Researcher: The binder covers a short target helix and its flanking loops. The target is a Drosophila inactivation-no-after-potential D (InaD) sequence joined to a kon-tiki peptide: LEKFNVDLMKKAGKELGLSLSPNEIGCTIADLIQGQYPEIDSKLQRGDIITKFNGDALEGLPFQVCYALFKGANGKVSMEVTRPKPGSGGSGSLVPRLLRRNQYWV

The starting design is an 86-residue minibinder: MSEEEKKRLKKYYKALSNLFESKEPEHAFFVKAMAEYLWKKREKYSDSSKFIEAMKELKDAKKDGDLEKYMKKFLKAMKKFLEKNQ

Predicted structure:
């Protein structure tokens, strides 16, 4: 597992462009839209797990609470991220195929 | 309540206030979820019956009720709790 931080300034009305799915240690990036924030474009990818958001650990929080934290944030955003090792997921899938109805964009 | 817990609750309040004011679709679903989460941990807030009451009213509110009224009451009670516990 690789750990790193992503910091950015979120503008009101401009989404982060991340679709999140819950897991045991945080929120997995199920999908993302490029072109919103260069900090995200350069550092984040599908399959990354966000474990802290603005200093708050996401482990143990209901997904709806995590969503509120992401969606309600503006200004400074700081994320701690864990990346699974390449190849541990097999045939190029880093995240199990999740139900599409669980994709909430922030 | 520890200083870390106070800081965390303040962050929750700010995020929920922004979400509520955004009026994005389904914002009520997520504000209700926070009320339910805090209700499950209500022992930490036992010195504020108004805050606990607001949590319960919002988490139990139905679609045919005035969800905006309950969300406003919940956020107001949270703000008052935070002001008292500086």
């Amino acid at each position: 597992l690789e750990k790193f931080n992503v910091d950015l300034m979120k503008k009101a009305g401009k989404e982060l462009g991340l679709s999140l799915s819950p897991n045991e240690i945080g929120c997995t990036i199920a999908d993302l839209i490029q072109g919103q924030y260069p900090e995200i474009d350069s550092k984040l990818q599908r399959g990354d797990i966000i474990t802290k958001f603005n200093g708050d650990a996401l482990e143990g929080l209901p997904f709806q609470v995590c969503y509120a934290l992401f969606k309600g944030a503006n200004g400074k955003v700081s994320m701690e991220v864990t990346r699974p090792k390449p190849g541990s997921g097999g045939s190029g899938s880093l995240v199990p195929r999740l139900l599409r109805r669980n994709q909430y964009w922030v | 309540m520890s200083e870390e817990e106070k800081k965390r609750l303040k962050k929750y309040y700010k995020a929920l206030s922004n979400l509520f004011e955004s009026k994005e679709p389904e914002h009520a679903f997520f504000v209700k979820a926070m009320a339910e989460y805090l209700w499950k941990k209500r022992e930490k807030y036992s010195d504020s019956s108004k805050f606990i009451e607001a949590m319960k009213e919002l988490k139990d509110a139905k679609k045919d009720g005035d969800l905006e009224k309950y969300m406003k009451k919940f956020l107001k009670a949270m703000k008052k709790f935070l002001e008292k516990n500086q």

Modeller: Its first two helices lie against the target's Gln64 to Gly72 stretch, reaching loop residues Asn54, Asp56, Leu61 and Pro62, plus Tyr104. Every structure and verdict here is computed, not measured.

Researcher: In binder helix 1, Asn18 hydrogen-bonds to the target's Gly72 backbone, and Leu19 rests on Ala68 and Lys71. Is Asn18Tyr + Leu19Asp an upgrade?

Modeller: No, a large predicted downgrade, with no reliable pose. Losing the hydrogen bond or charging a nonpolar contact could each be responsible.

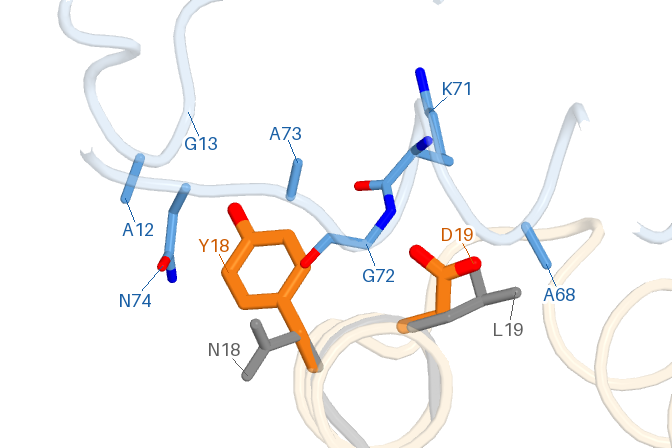
Asn18Tyr + Leu19Asp overlaid on the earlier pose near target Ala68, Lys71 and Gly72, with old side chains gray, new ones orange and target residues blue. In every panel, a dashed line is a polar contact in that particular model; the discussion ignores those that don't recur across predictions.

Researcher: Phe29, in binder helix 2, leans on target Gln64. I claim Phe29Leu binds better than the running best. Agree?

Modeller: Disagree; it's predicted to be about equal, so we keep phenylalanine. Leucine only grazes Tyr104, binder Glu26 gains a hydrogen bond to that tyrosine, and binder Arg8 loses its salt bridge to Asp56. The ring seems dispensable.

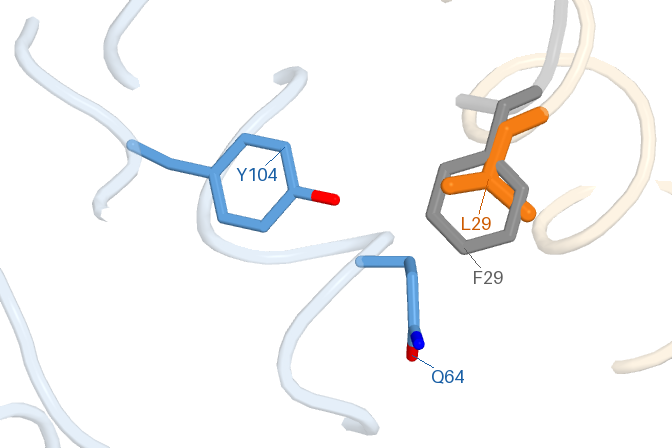
Phe29Leu with target Gln64 and Tyr104.

Researcher: Binder Ala15 sits against target Leu69 and Gly72, while Leu16 brushes Ala68. Would Ala15Ser + Leu16Asp help or hurt?

Modeller: Hurt, badly, in the prediction, and the pose is uncertain. Both substitutions bring polar groups toward a nonpolar patch, though their effects can't be separated.

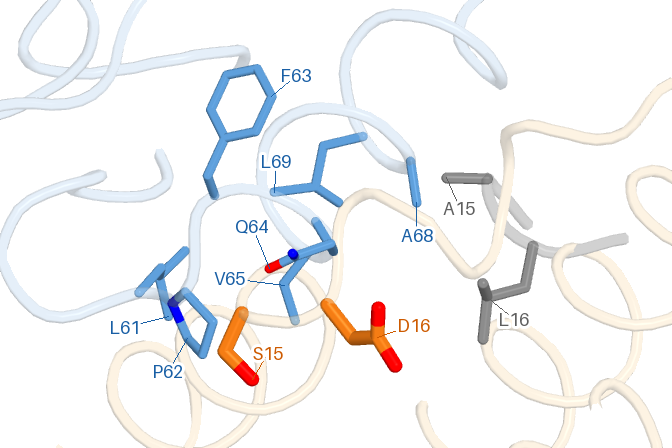
Ala15Ser + Leu16Asp overlaid on the earlier pose near target Val65, Ala68 and Leu69.

Researcher: Binder Arg8 pairs with target Asp56, and Leu16 has that light touch on Ala68. Does Arg8Tyr + Leu16His improve complementarity?

Modeller: No, predicted binding worsens sharply, with no dependable pose. The mutant gives up both a positive charge and a hydrophobic side chain; either might matter.

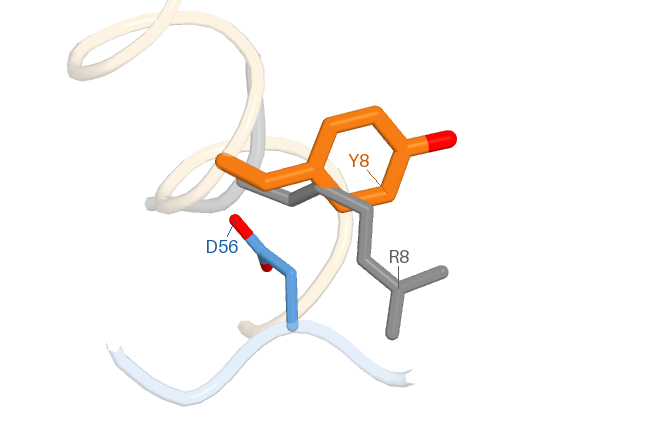
Arg8Tyr overlaid on the earlier pose beside target Asp56.

Researcher: Ser22, in binder helix 1, has no lasting target contact. Is Ser22Lys an upgrade?

Modeller: No, a predicted downgrade. Lysine skims Asn74. Binder Tyr12 gains Val65 and Ala15 gains Ala68, but Asn18 loses Gly72 and Arg8 loses its salt bridge. Repulsion from target Lys71 may be shifting the helix.

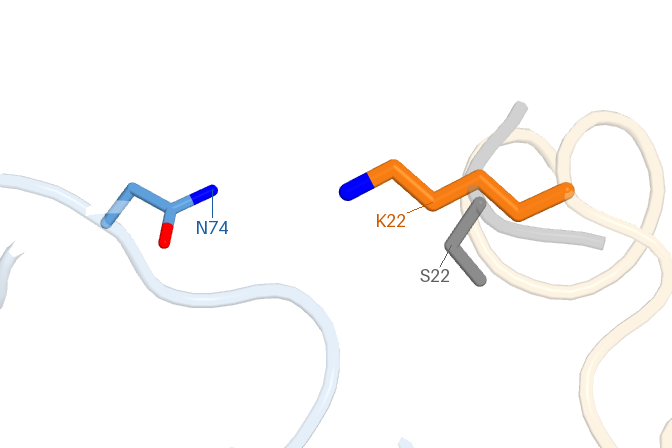
Ser22Lys with target Asn74.

Researcher: Binder Asn18 both touches target Gly72 and hydrogen-bonds to its backbone. Suppose I claim Asn18Gly binds better.

Modeller: I disagree; it's predicted to bind worse, without a trustworthy pose. Glycine has no side chain to make that bond and may also loosen the helix.

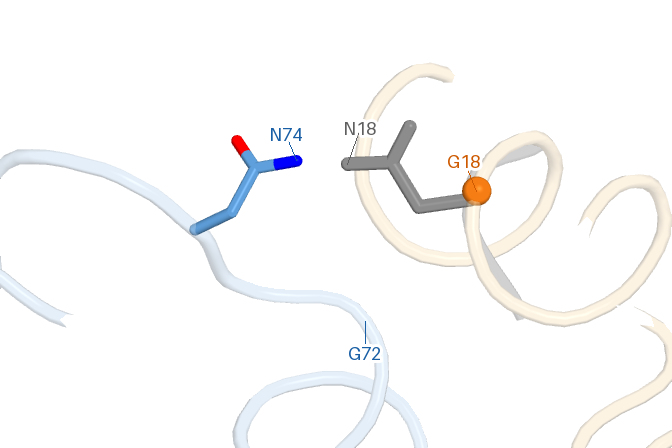
Asn18Gly overlaid on the earlier pose near target Gly72 and Asn74.

Researcher: Would Arg8Trp, replacing the binder's salt bridge partner for Asp56, help or hurt?

Modeller: It's predicted to hurt, leaving the pose unresolved. A bulky neutral ring probably suits that acidic spot poorly. Lost pairing may not explain everything, since Phe29Leu loses the bridge at no evident cost.

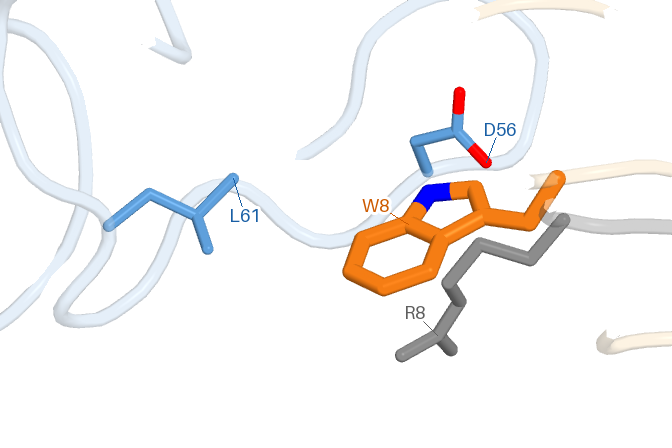
Arg8Trp with target Asp56 and Leu61.

Researcher: Binder Ala15 nestles against Leu69 and Gly72. Does Ala15Val improve the fit?

Modeller: No, modelled binding worsens, and no convincing pose emerges. Valine is still nonpolar, so I suspect its branches lack room where the helices approach closely.

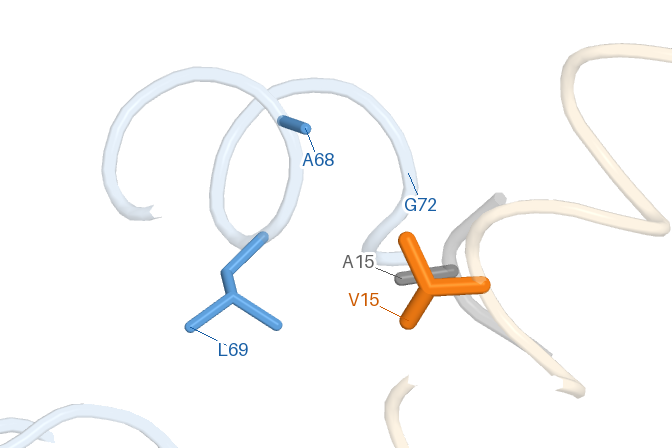
Ala15Val with target Ala68, Leu69 and Gly72.

Researcher: At that same contact with Leu69 and Gly72, is Ala15Asp an upgrade?

Modeller: No, a severe predicted downgrade, again without a reliable pose. Aspartate would add a buried charge to the crowding, which may explain why it fares worse than valine.

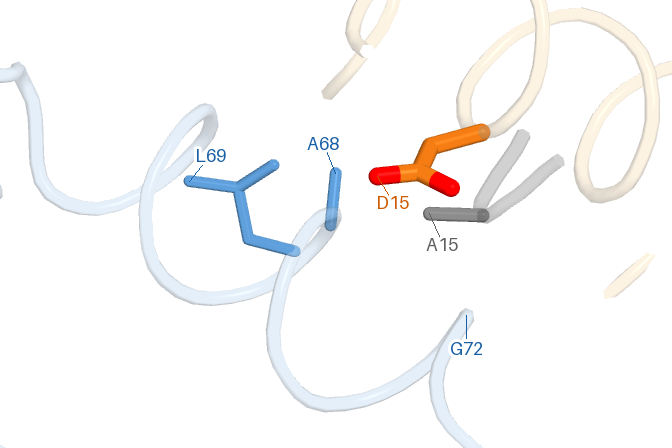
Ala15Asp with target Ala68, Leu69 and Gly72.

Researcher: Glu26, in binder helix 2, just grazes target Tyr104. My claim is that Glu26Ala beats the running best.

Modeller: Disagree; predicted binding is weaker. Alanine makes no lasting contact, and at Asp56, binder Lys11 gains packing while Arg8 loses its salt bridge. These small changes don't clearly explain the drop.

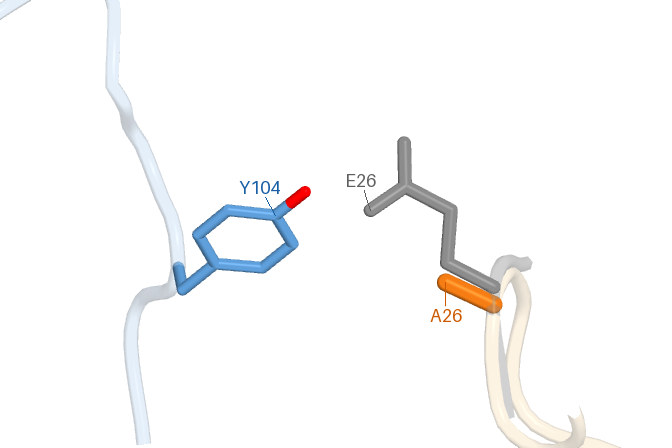
Glu26Ala with target Tyr104.

Researcher: Binder Phe30 lies against target Gln64, Tyr67 and Tyr104, and Ala33 against Gln64. Would Phe30Arg + Ala33Met help or hurt?

Modeller: Hurt, by prediction, and the placement is uncertain. Arginine puts a charge at a packing site and methionine needs more room than alanine; either could be the cause.

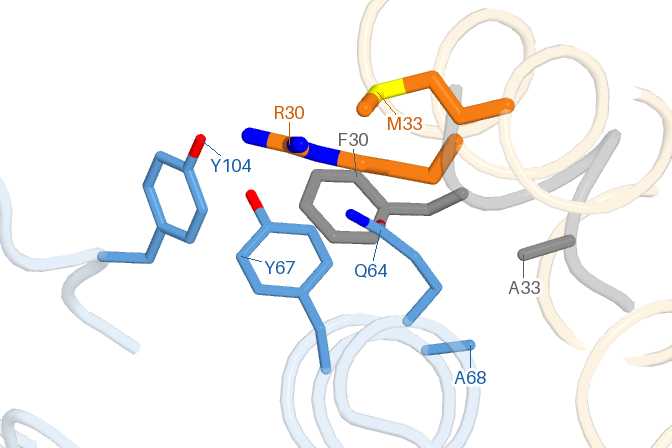
Phe30Arg + Ala33Met with target Gln64, Tyr67, Ala68 and Tyr104.

Researcher: Neither binder Ser22 nor Asp66, in helix 4, touches the target steadily. Does Ser22Glu + Asp66Leu improve complementarity?

Modeller: Yes, predicted binding improves, and this becomes the running best. Glu22 lightly touches Lys71, binder Glu24 stops packing on that lysine, and Leu66 makes no steady contact. Charge attraction would fit the opposite result with Ser22Lys, but neither substitution is tested alone.

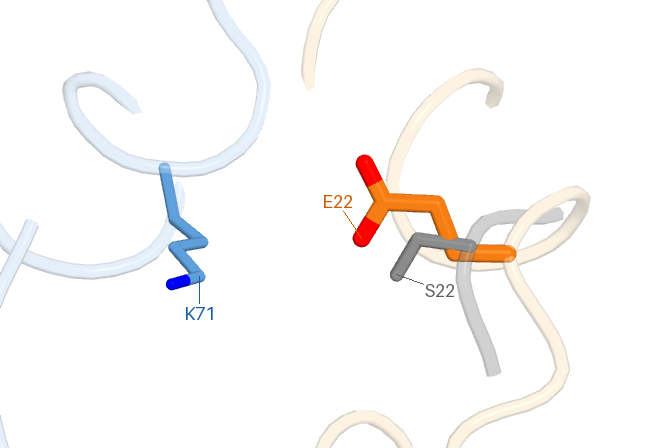
Ser22Glu with target Lys71.

Researcher: In this new background, binder Arg8 rests on Asp56, and Leu19 on Ala68, Lys71 and Gly72. Is Arg8Asn + Leu19Asp an upgrade?

Modeller: No, a steep predicted downgrade with no dependable pose. Both mutants containing Leu19Asp fare very poorly, suggesting that site needs nonpolar packing, but each carries another change.

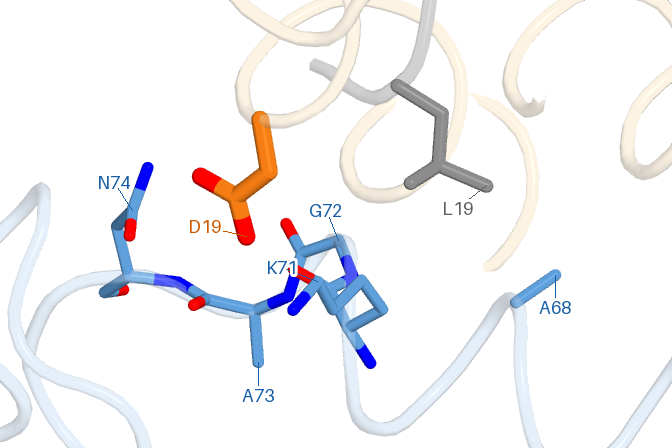
Leu19Asp overlaid on the earlier pose near target Ala68, Lys71 and Gly72.

Researcher: Binder Phe30 still contacts Gln64, Tyr67 and Tyr104, while Tyr37 covers Leu61, Pro62 and Val65. I claim Phe30His + Tyr37Val binds better.

Modeller: Disagree; it's predicted to bind far worse. His30 keeps Gln64 and Tyr67 and hydrogen-bonds to the Gln64 backbone, and binder Glu26 packs against and hydrogen-bonds to Tyr104. But Val37 reaches only Pro62, and Asp56 loses Arg8's packing and a salt bridge from Lys11. The new bonds apparently can't offset those losses, though the blame can't be divided.

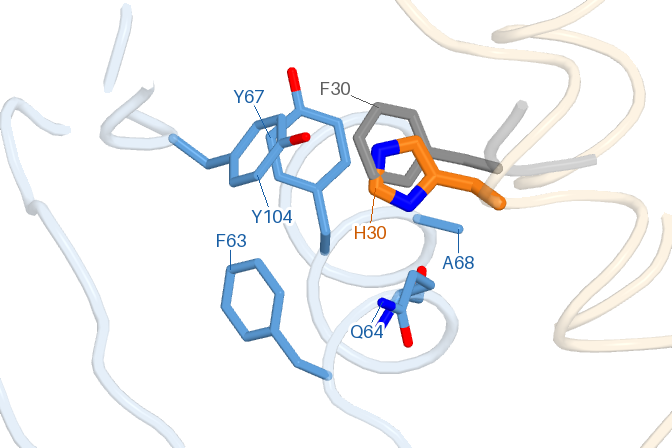
Phe30His with target Gln64, Tyr67 and Tyr104.

Researcher: Would Phe30Leu, replacing that binder ring against Gln64, Tyr67 and Tyr104, help or hurt?

Modeller: Help, according to the prediction, so it joins the running best. Leucine contacts Tyr67, Ala68 and Lys71, while binder Ala33 leaves Gln64. A compact nonpolar side chain probably settles more snugly against the target helix.

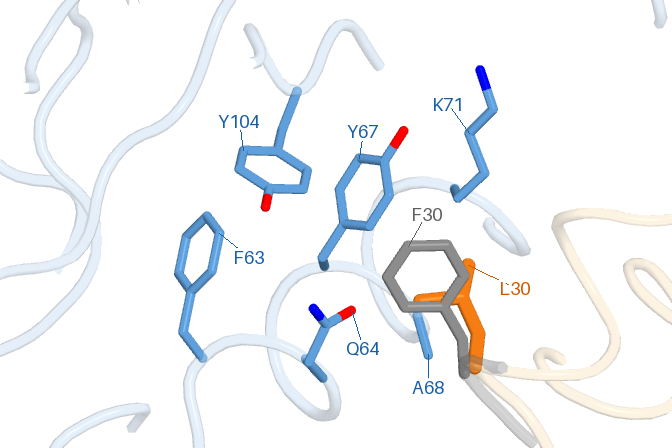
Phe30Leu with target Gln64, Tyr67, Ala68, Lys71 and Tyr104.

Researcher: Binder Lys11 hydrogen-bonds to the target's Asn54 backbone and forms a salt bridge with Asp56. Does Lys11Arg improve complementarity?

Modeller: Yes, modelled binding improves, and we keep it. Arginine makes both interactions too, and binder Leu30 adds Gln64. Its broad guanidinium group may serve both partners more easily, though the contacts alone don't establish that.

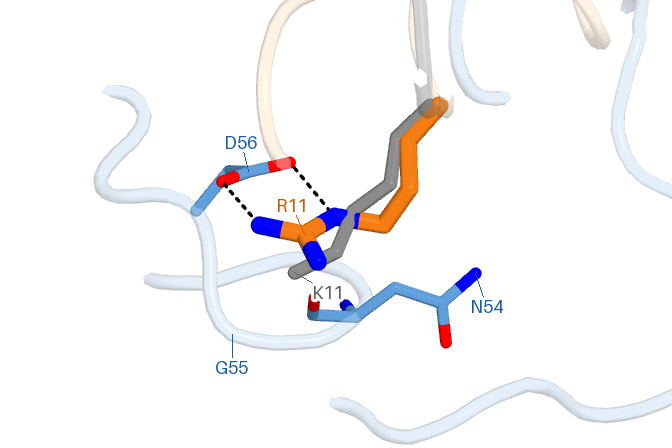
Lys11Arg with target Asn54, Gly55 and Asp56.

Researcher: Which design comes out best overall?

Modeller: The one carrying Lys11Arg + Ser22Glu + Phe30Leu + Asp66Leu, with a confidently modelled interface and far better predicted binding than the start: MSEEEKKRLKRYYKALSNLFEEKEPEHAFLVKAMAEYLWKKREKYSDSSKFIEAMKELKDAKKDGLLEKYMKKFLKAMKKFLEKNQ

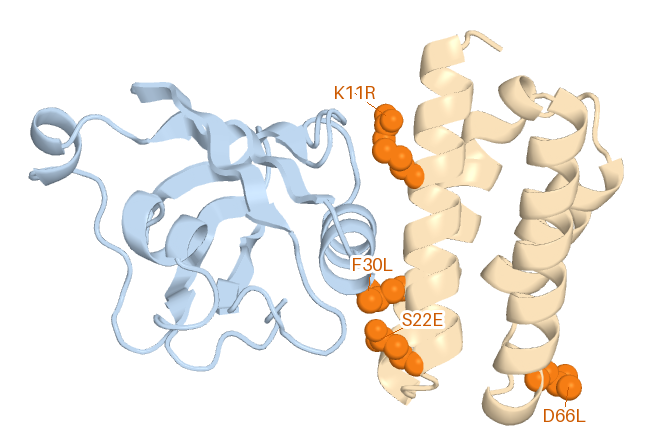
The final complex, target pale blue and binder pale orange, with changed side chains as orange spheres.

Researcher: So what does this target want from a binder?

Modeller: The predictions favor a nonpolar core with polar anchors at its edges. Binder Tyr12 and a small Ala15 meet Leu69, Leu19 covers Ala68, Lys71 and Gly72, and leucine outdoes phenylalanine at position 30, against Gln64, Tyr67, Ala68 and Lys71. Met34 meets Val65, and Tyr37 spans Leu61, Pro62 and Val65.

At the edges, they favor Arg11 for Asn54 and Asp56, Asn18 for the Gly72 backbone, keeping Arg8 and Glu26, and possibly glutamate at 22. They disfavor bulk or charge at 15 and lysine at 22. On evidence from paired substitutions only, also avoid polar residues at 16, 19 and 30, or shrinking Tyr37.